Antibody swaps at the surface of ribosomal protein eL14

The surface this antibody Fv covers on large ribosomal subunit protein eL14 is built from several strands, their neighbouring loops and some helical residues. It mixes hydrophobic side chains with arginines and acidic groups.

The target sequence: MSAMEVGRVCVKLKGREAGRRCVIVDIIDRNYVLVTGPEDLTGVRRRRVNMSHLEPLDEKIDIERNATDEEVKAALTA

The starting antibody: VH: QVQLVQSGAEVKKPGASVKVSCKASGYTDTARFMNWVRQAPGQGLEWIGVILQSAGIPWLDQKFKDRVTITVDKSTSTAYMELSSLRSEDTAVYYCARMKLPFLDAYYWGQGTLVTVSS VL: EIVLTQSPATLSLSPGERATLSCRASESLLFLGVDQLNWFQQKPGQPPKLLIHAANKLASGVPSRFSGSGSGTDFTLTISSLEPEDFAVYFCQQTLVLFSTFGGGTKVEIK

Folding the sequences together gives this model.
């Protein structure tokens, strides 16, 4: 089982972005995380998302908490 | 080892429904998504939909949304795809397929279920 | 929605010839430095068989005459010298978006 943590790659389960991959960049509280695709890479906008609307994948990238979209994109495309 | 075993071939009349089963066996069910794909004779592969097995949440291609129901029985590790209001063009082999997430070094297909719709 | 376009629809060749099959994606399939594209071979009456994953990685047990290349939106499957068992239909599949799609296929047939 993959943990919900900074750098975790997830799939969005709800909304118009459903089925697209994103990365957790911050844990806000027990229910919410901040994610980004970033939008220009995966189509997922940087925003708060309920954890129940995410399916965590096995991949994790090495980023700092609150990494910028540019930093996340760099980590995803390196 | 994961094996996907599907229910047997079916012959149906136009207007009927068919329900195809797909039972996963072997440990572990780390693949969280079960796909349904069909292939009409001599044609390409057509994605029907997918279900998140843990939550029972399905997503369907718009083409099928009004006629297909995808469900899962977690207690038996069996997924189901039901297609209603059958037409002759629904004649196809129906496959369940799952991939080991998140990267695709193993892709598991069921043996296929031939559904023949004839008057 | 990601659209995969395969060409040609039919490729008529003789054993020993080189086959080159194209798959183009409507958007880049690159994720985590890996192109999310598979190639499958399918013979009549059988489920698809994985040949190539991650655009260029040979699946277990697949002969080295098969190779995949390309990145981003343009991908190629090459069969360096066709064997009799290679006359089949070949499909590409994107795995970037969970709601996966397939190309229309390329039939490789005996000239």
């Amino acid at each position: 089982m993959s943990a919900m943590e900074v750098g975790r790659v997830c799939v969005k389960l709800k909304g118009r972005e459903a089925g697209r991959r994103c990365v957790i960049v911050d844990i806000i509280d027990r229910n919410y995380v901040l994610v980004t695709g970033p939008e220009d890479l995966t189509g997922v906008r940087r925003r708060r998302v309920n954890m129940s609307h995410l399916e965590p994948l096995d991949e994790k990238i090495d980023i700092e908490r609150n990494a910028t979209d540019e930093e996340v994109k760099a980590a995803l495309t390196a | 080892q994961v094996q996907l075993v599907q229910s047997g071939a079916e012959v149906k009349k136009p207007g009927a429904s068919v329900k195809v089963s797909c039972k996963a066996s072997g440990y572990t069910d780390t693949a969280r998504f079960m796909n349904w794909v069909r292939q009409a004779p001599g044609q390409g592969l057509e994605w029907i939909g997918v279900i998140l097995q843990s939550a029972g949440i399905p997503w369907l291609d718009q083409k099928f949304k009004d006629r297909v129901t995808i469900t899962v029985d977690k207690s038996t590790s069996t997924a189901y795809m039901e297609l209603s209001s059958l037409r002759s063009e629904d004649t196809a082999v129906y496959y369940c397929a799952r991939m080991k997430l998140p990267f695709l070094d193993a892709y598991y297909w069921g043996q296929g279920t031939l559904v023949t719709v004839s008057s | 929605e990601i659209v995969l376009t395969q060409s040609p629809a039919t490729l008529s060749l003789s054993p020993g010839e080189r086959a080159t099959l194209s798959c183009r994606a409507s958007e880049s399939l690159l994720f985590l430095g890996v192109d999310q594209l598979n190639w499958f071979q399918q013979k009549p009456g059988q489920p698809p068989k994985l040949l190539i994953h991650a655009a260029n990685k040979l699946a277990s047990g697949v002969p080295s005459r098969f190779s995949g290349s390309g990145s981003g939106t343009d991908f190629t499957l090459t069969i360096s010298s066709l064997e009799p068992e290679d006359f089949a239909v070949y499909f590409c599949q994107q795995t970037l978006v969970l709601f996966s799609t397939f190309g229309g296929g390329t039939k490789v047939e005996i000239k």

All structures and outcomes here come from comparing computer predictions of the interface, not from measurement. HC and LC mark the antibody's heavy and light chains, and residues without either label belong to the target. Numbering is sequential along each chain. Each candidate is made from, and compared with, the best design so far, called the reference.

LC G33 makes a backbone-to-backbone hydrogen bond with L76. What does the swap LC G33→H do?

Result: The modelled interface is about as good as before, and the reference stays. Histidine keeps that bond, bonds to the backbones of A75 and A78, and rests against A78. Extra contacts need not add up to a gain.

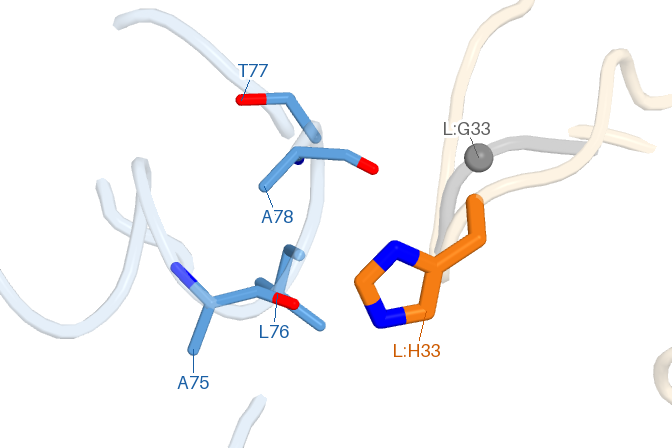
LC G33→H beside target A75 to A78, with the old residue gray, the new one orange and the target's residues blue. In every panel, a dashed line is a polar contact in that particular model; the text goes by what most predictions agree on, which may be fewer bonds.

HC A55 has no consistent contact with the target. What follows from HC A55→K?

Result: The modelled interaction hardly changes, so the swap is set aside. Lysine forms a salt bridge with E55, but HC P102 loses contact with L57, which may offset it.

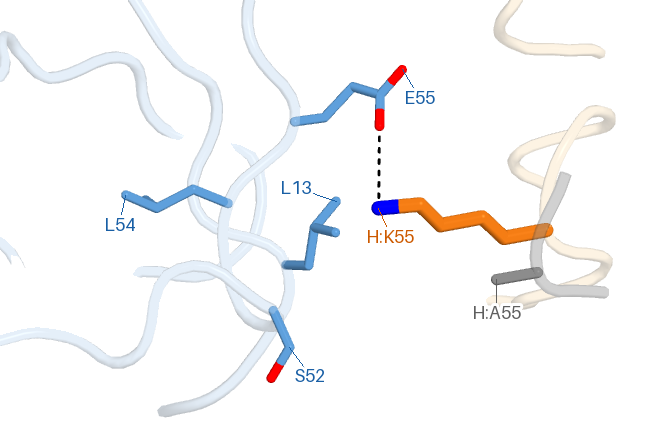
HC A55→K with target L13, S52, L54 and E55.

LC F31 nestles among V9, R21, T42 and L76. How does LC F31→L fare?

Result: The modelled interface deteriorates, and phenylalanine stays. The leucine cannot be placed reliably, so its contacts offer no explanation. Perhaps it is too small to span this patch.

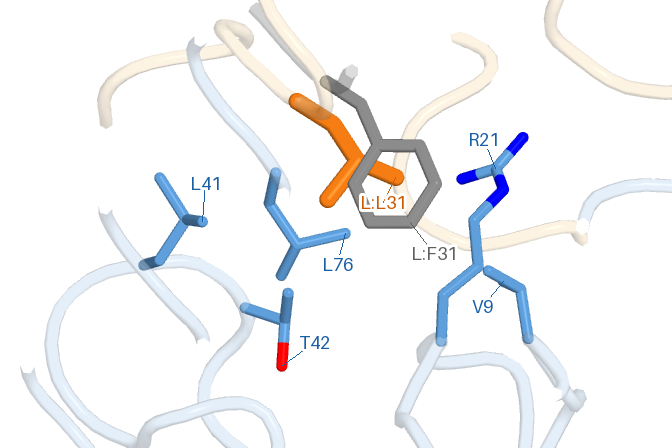
LC F31→L with target V9, R21, T42 and L76.

HC P102, in the third heavy-chain binding loop, lies against L57 and E59. What happens with HC P102→S?

Result: The modelled interaction gets stronger, and this candidate becomes the reference. Serine and the backbone of HC F103 both hydrogen-bond to E59, while HC L101 takes over the contact with L57. Replacing the rigid proline probably lets the loop offer polar partners to the glutamate.

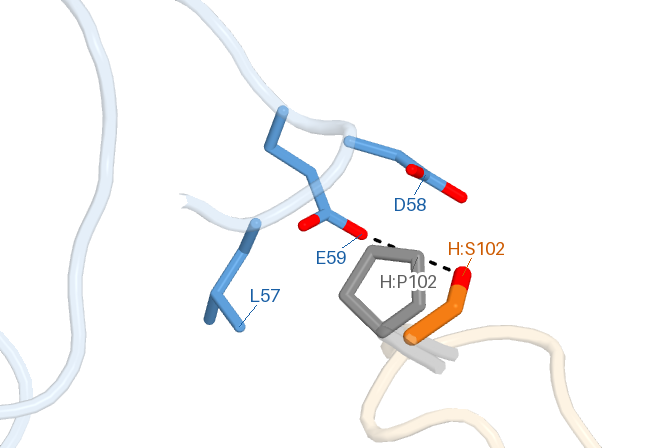
HC P102→S with target L57, D58 and E59.

LC L32, in the first light-chain loop, touches E59, I61 and L76 and shares a backbone hydrogen bond with L76. What does LC L32→N bring?

Result: The modelled interface improves, and the swap is kept. Asparagine retains only the packing against L76. Elsewhere, HC L52 gains contact with L13 and LC Q36 with R21, while the HC F103 bond to E59 and the salt bridges from HC R32 to D58 and LC E27 to R20 disappear. This mixed exchange does not readily explain the gain.

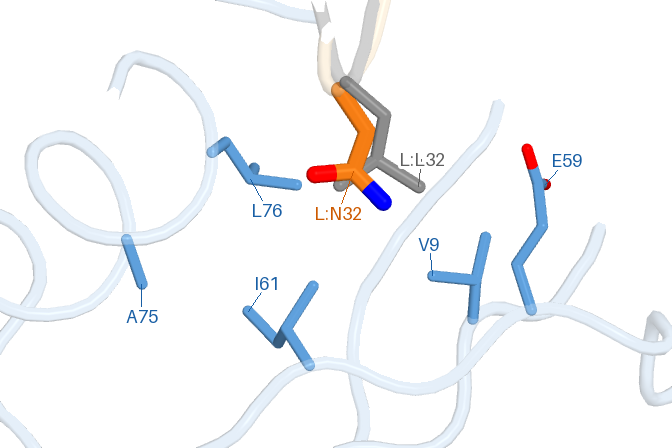
LC L32→N with target E59, I61 and L76.

HC F33, in the first heavy-chain loop, leans on E55. What comes of adding a hydroxyl through HC F33→Y?

Result: The modelled interaction gets weaker, and the reference stands. Tyrosine only grazes V11 and E55, although HC S102 gains a hydrogen bond to D58. The hydroxyl may push the ring out of position.

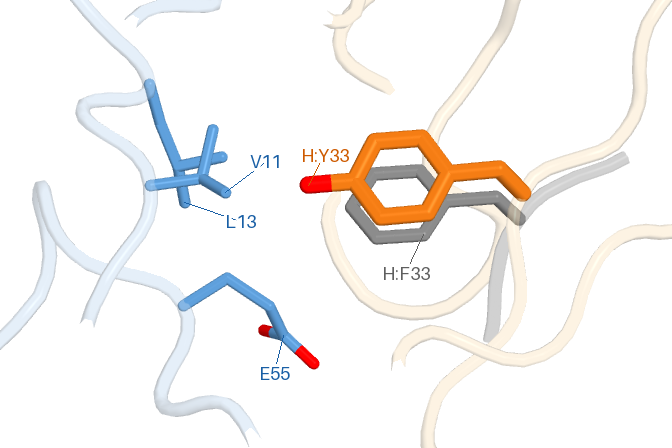
HC F33→Y with target V11, L13 and E55.

In the current reference, LC G33 only brushes L76. What does LC G33→H do in this setting?

Result: This time the modelled interface improves, and histidine joins the reference. It bonds to the A75 backbone and lies along L76, T77 and A78 at the end of a helix. With LC N32 and HC S102 in place, glycine contributes little, so histidine plausibly has more to add.

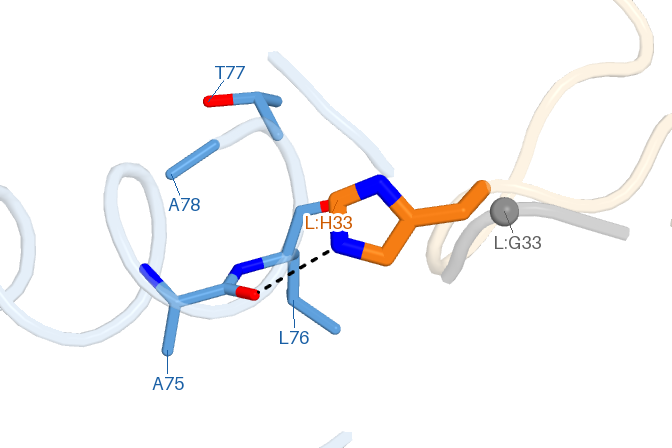
LC G33→H with target A75, L76, T77 and A78.

LC H33 now contacts that whole stretch from A75 to A78. How does LC H33→N compare?

Result: The modelled interface deteriorates, so histidine remains. Asparagine makes hydrogen bonds to the backbones of L76 and A78 and touches T77 and A78, but gives up the A75 bond and the packing against L76. The ring seems to cover the helix end better.

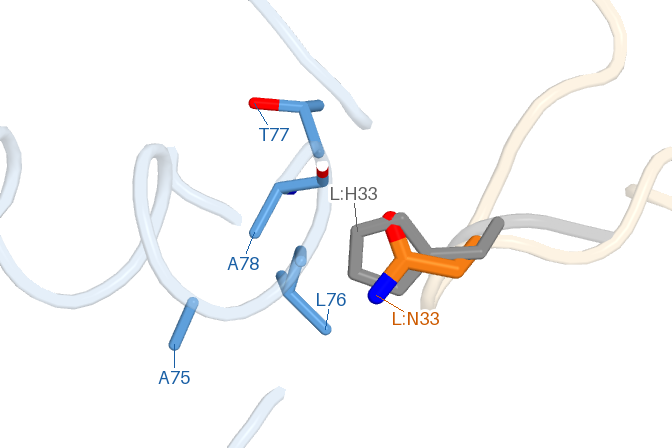
LC H33→N with target A75 to A78.

Neither HC S54 nor HC A55, in the second heavy-chain loop, holds a lasting contact. What if HC S54→H and HC A55→K come together?

Result: The modelled interaction gets stronger, and both swaps are carried forward. Histidine touches and hydrogen-bonds E55, while lysine forms a salt bridge with E55 and bonds to the L54 backbone. HC F33 loses its E55 contact. Surrounding the acid with donors and positive charge probably helps. Lysine alone made no clear difference in an earlier reference and histidine is untested alone, so neither can take the credit.

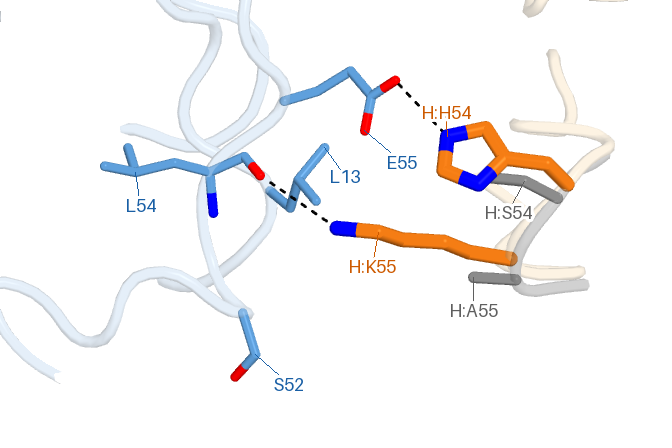
HC S54→H and HC A55→K with target L13, S52, L54 and E55.

HC L52 touches L13 and E55, and LC F31 still sits among V9, R21, T42 and L76. What is the effect of HC L52→R with LC F31→Y?

Result: The modelled interface deteriorates sharply, and both are dropped. Each new residue keeps the old partners, and arginine adds a salt bridge to E55. However, HC H54 lets go of E55 and HC R32 stops packing against it, even as HC F33 regains it. Crowding around E55 is one possible cause and a poorly accommodated tyrosine hydroxyl another; this pair cannot separate them.

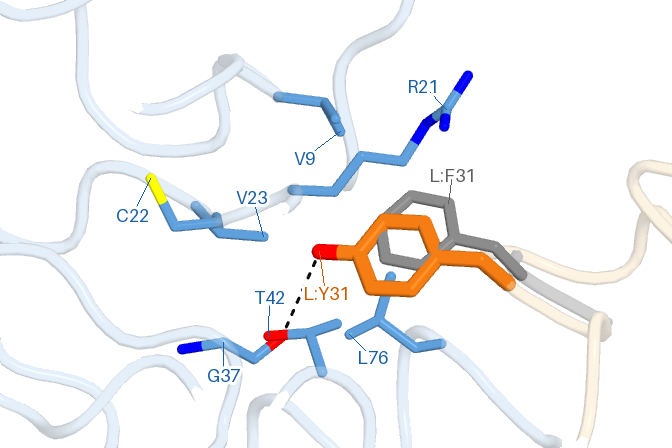
LC F31→Y with target V9, R21, T42 and L76.

LC L96, in the third light-chain loop, hydrogen-bonds to R21 through its backbone. Where does LC L96→D lead?

Result: The modelled interaction gets much weaker, and leucine stays. Aspartate touches G19 instead of bonding to R21, and the antibody shifts on the target. Some new contacts form, but heavy-chain contacts with L54, E55 and L57 are lost. A charge here may unsettle the loop, despite the arginine nearby.

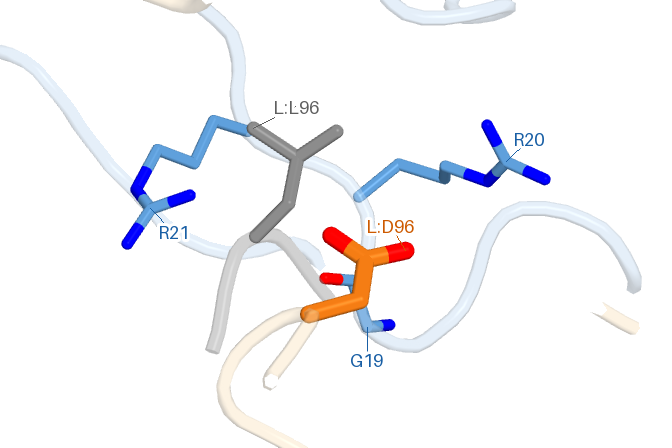
LC L96→D with target G19, R20 and R21.

Starting from the same backbone bond to R21, what about LC L96→F?

Result: The modelled interface holds level, and the reference is unchanged. The R21 bond survives, while LC H33 gains a backbone bond to L76 and LC N32 stops packing against E59. Another large hydrophobic residue appears acceptable here.

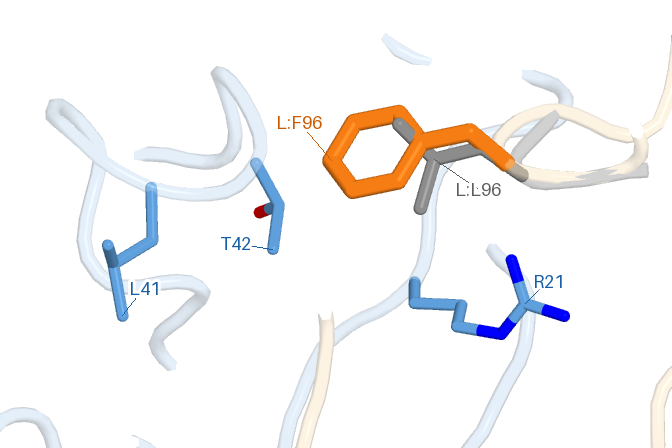
LC L96→F with target R21, L41 and T42.

HC F103 now has no stable partner on the target. What does HC F103→L do?

Result: The modelled interaction stays much the same, and the swap is not kept. Leucine merely skims D58, suggesting that this side chain contributes little directly.

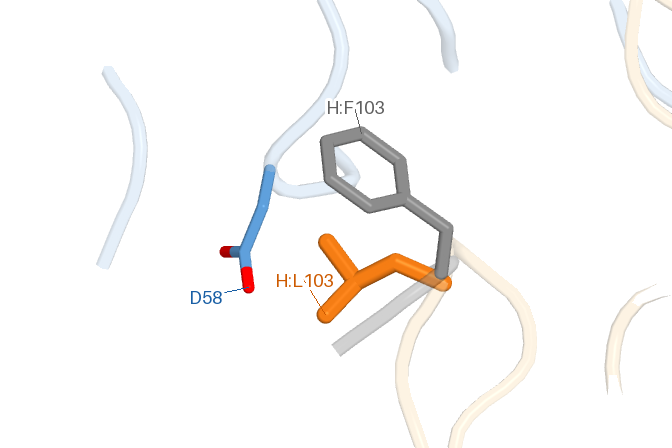
HC F103→L with target D58.

HC A106, in the same loop, also lacks a regular contact. How does HC A106→I turn out?

Result: There is no appreciable change in the modelled interface, and alanine remains. Isoleucine finds no steady partner either, presumably because the target is out of reach.

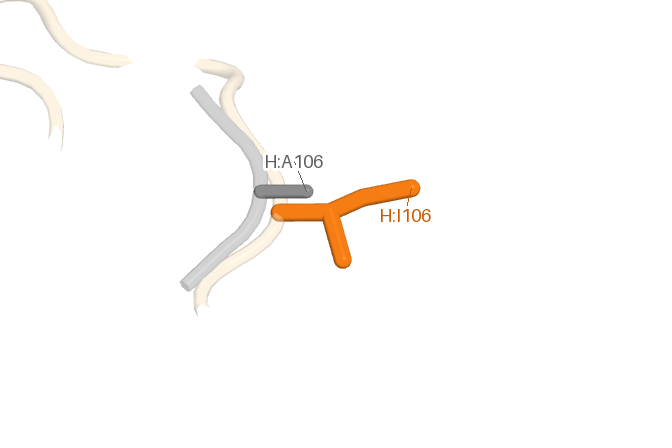
HC A106→I, with no target residue near enough to draw.

LC L96 bonds to R21 through its main chain. What happens when LC L96→G removes the side chain?

Result: The modelled interface deteriorates greatly, and the reference stands. The R21 bond persists and other light-chain bonds appear, though HC R32 loses its packing against E55 and LC N32 against E59. These contacts hardly explain so large a loss. Since leucine and phenylalanine both serve, unlike aspartate or glycine, hydrophobic bulk probably supports the loop's shape.

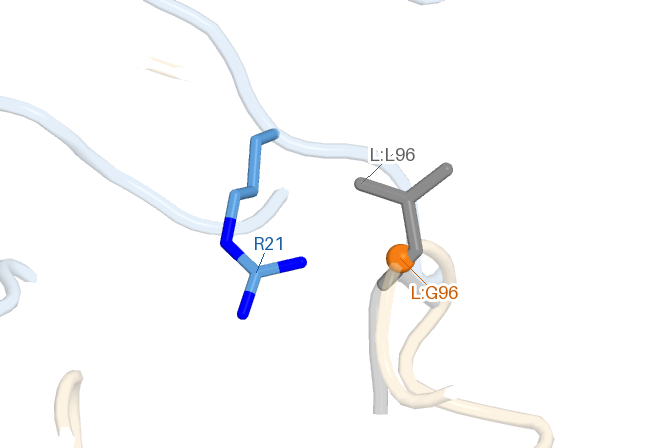
LC L96→G with target R21.

LC L98 rests against G19 and shares a backbone hydrogen bond with it. What follows from LC L98→K?

Result: The modelled interaction gets far weaker, and the swap is discarded. Lysine keeps both G19 contacts and reaches V11, but brings its positive charge close to R21. Repulsion is the likely cost, and packing against L57, E59 and L76 also loosens elsewhere.

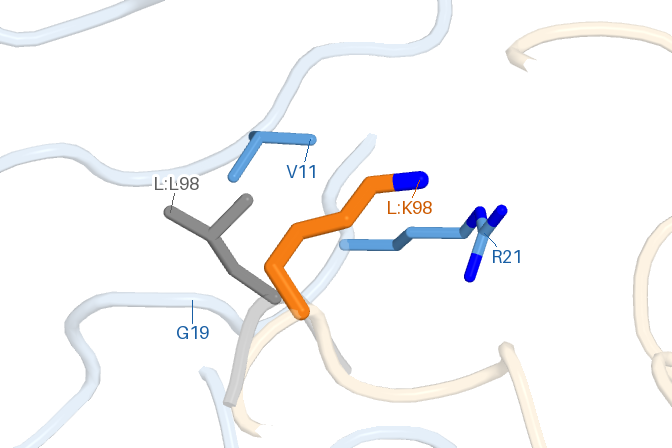
LC L98→K with target V11, G19 and R21.

The best design overall carries HC S54→H, HC A55→K, HC P102→S, LC L32→N and LC G33→H. Its modelled interface is far better than the starting one and is predicted with confidence.

Its sequence: VH: QVQLVQSGAEVKKPGASVKVSCKASGYTDTARFMNWVRQAPGQGLEWIGVILQHKGIPWLDQKFKDRVTITVDKSTSTAYMELSSLRSEDTAVYYCARMKLSFLDAYYWGQGTLVTVSS VL: EIVLTQSPATLSLSPGERATLSCRASESLLFNHVDQLNWFQQKPGQPPKLLIHAANKLASGVPSRFSGSGSGTDFTLTISSLEPEDFAVYFCQQTLVLFSTFGGGTKVEIK

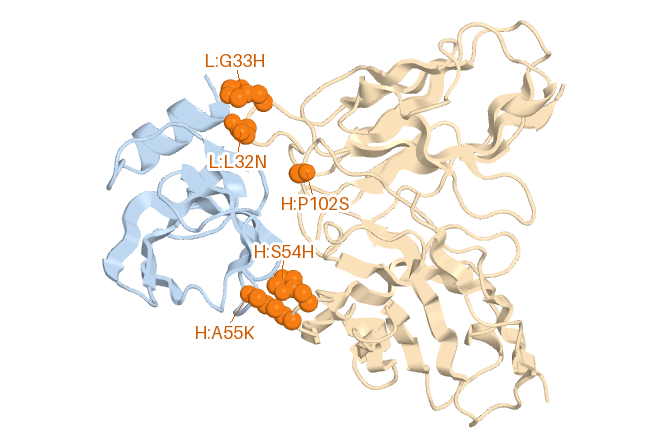
The final complex, with the target pale blue, the antibody pale orange and the side chains that differ from the start as orange spheres.

So what does eL14 want from a binder? Around E55, the predictions favor hydrogen-bond donors and positive charge from HC R32, HC H54 and HC K55, with hydrophobic HC L52 and HC W59 covering L13. Near L57 and E59, they favor hydrophobic HC L101, serine over proline at HC 102, and polar LC N32, which hydrogen-bonds to E59 in the final model. They favor rings at LC F31, on the patch around V9 and L76, and at LC H33, along the helix end. G19 and R21 are held by LC Q36 and the backbone of the third light-chain loop, where large hydrophobic residues are preferred at LC 96 and LC 98.

The predictions argue against aspartate or glycine at LC 96, positive charge near R21, trading the rings at LC 31 and LC 33 for smaller groups, tyrosine at HC 33, and the pairing of HC R52 with LC Y31.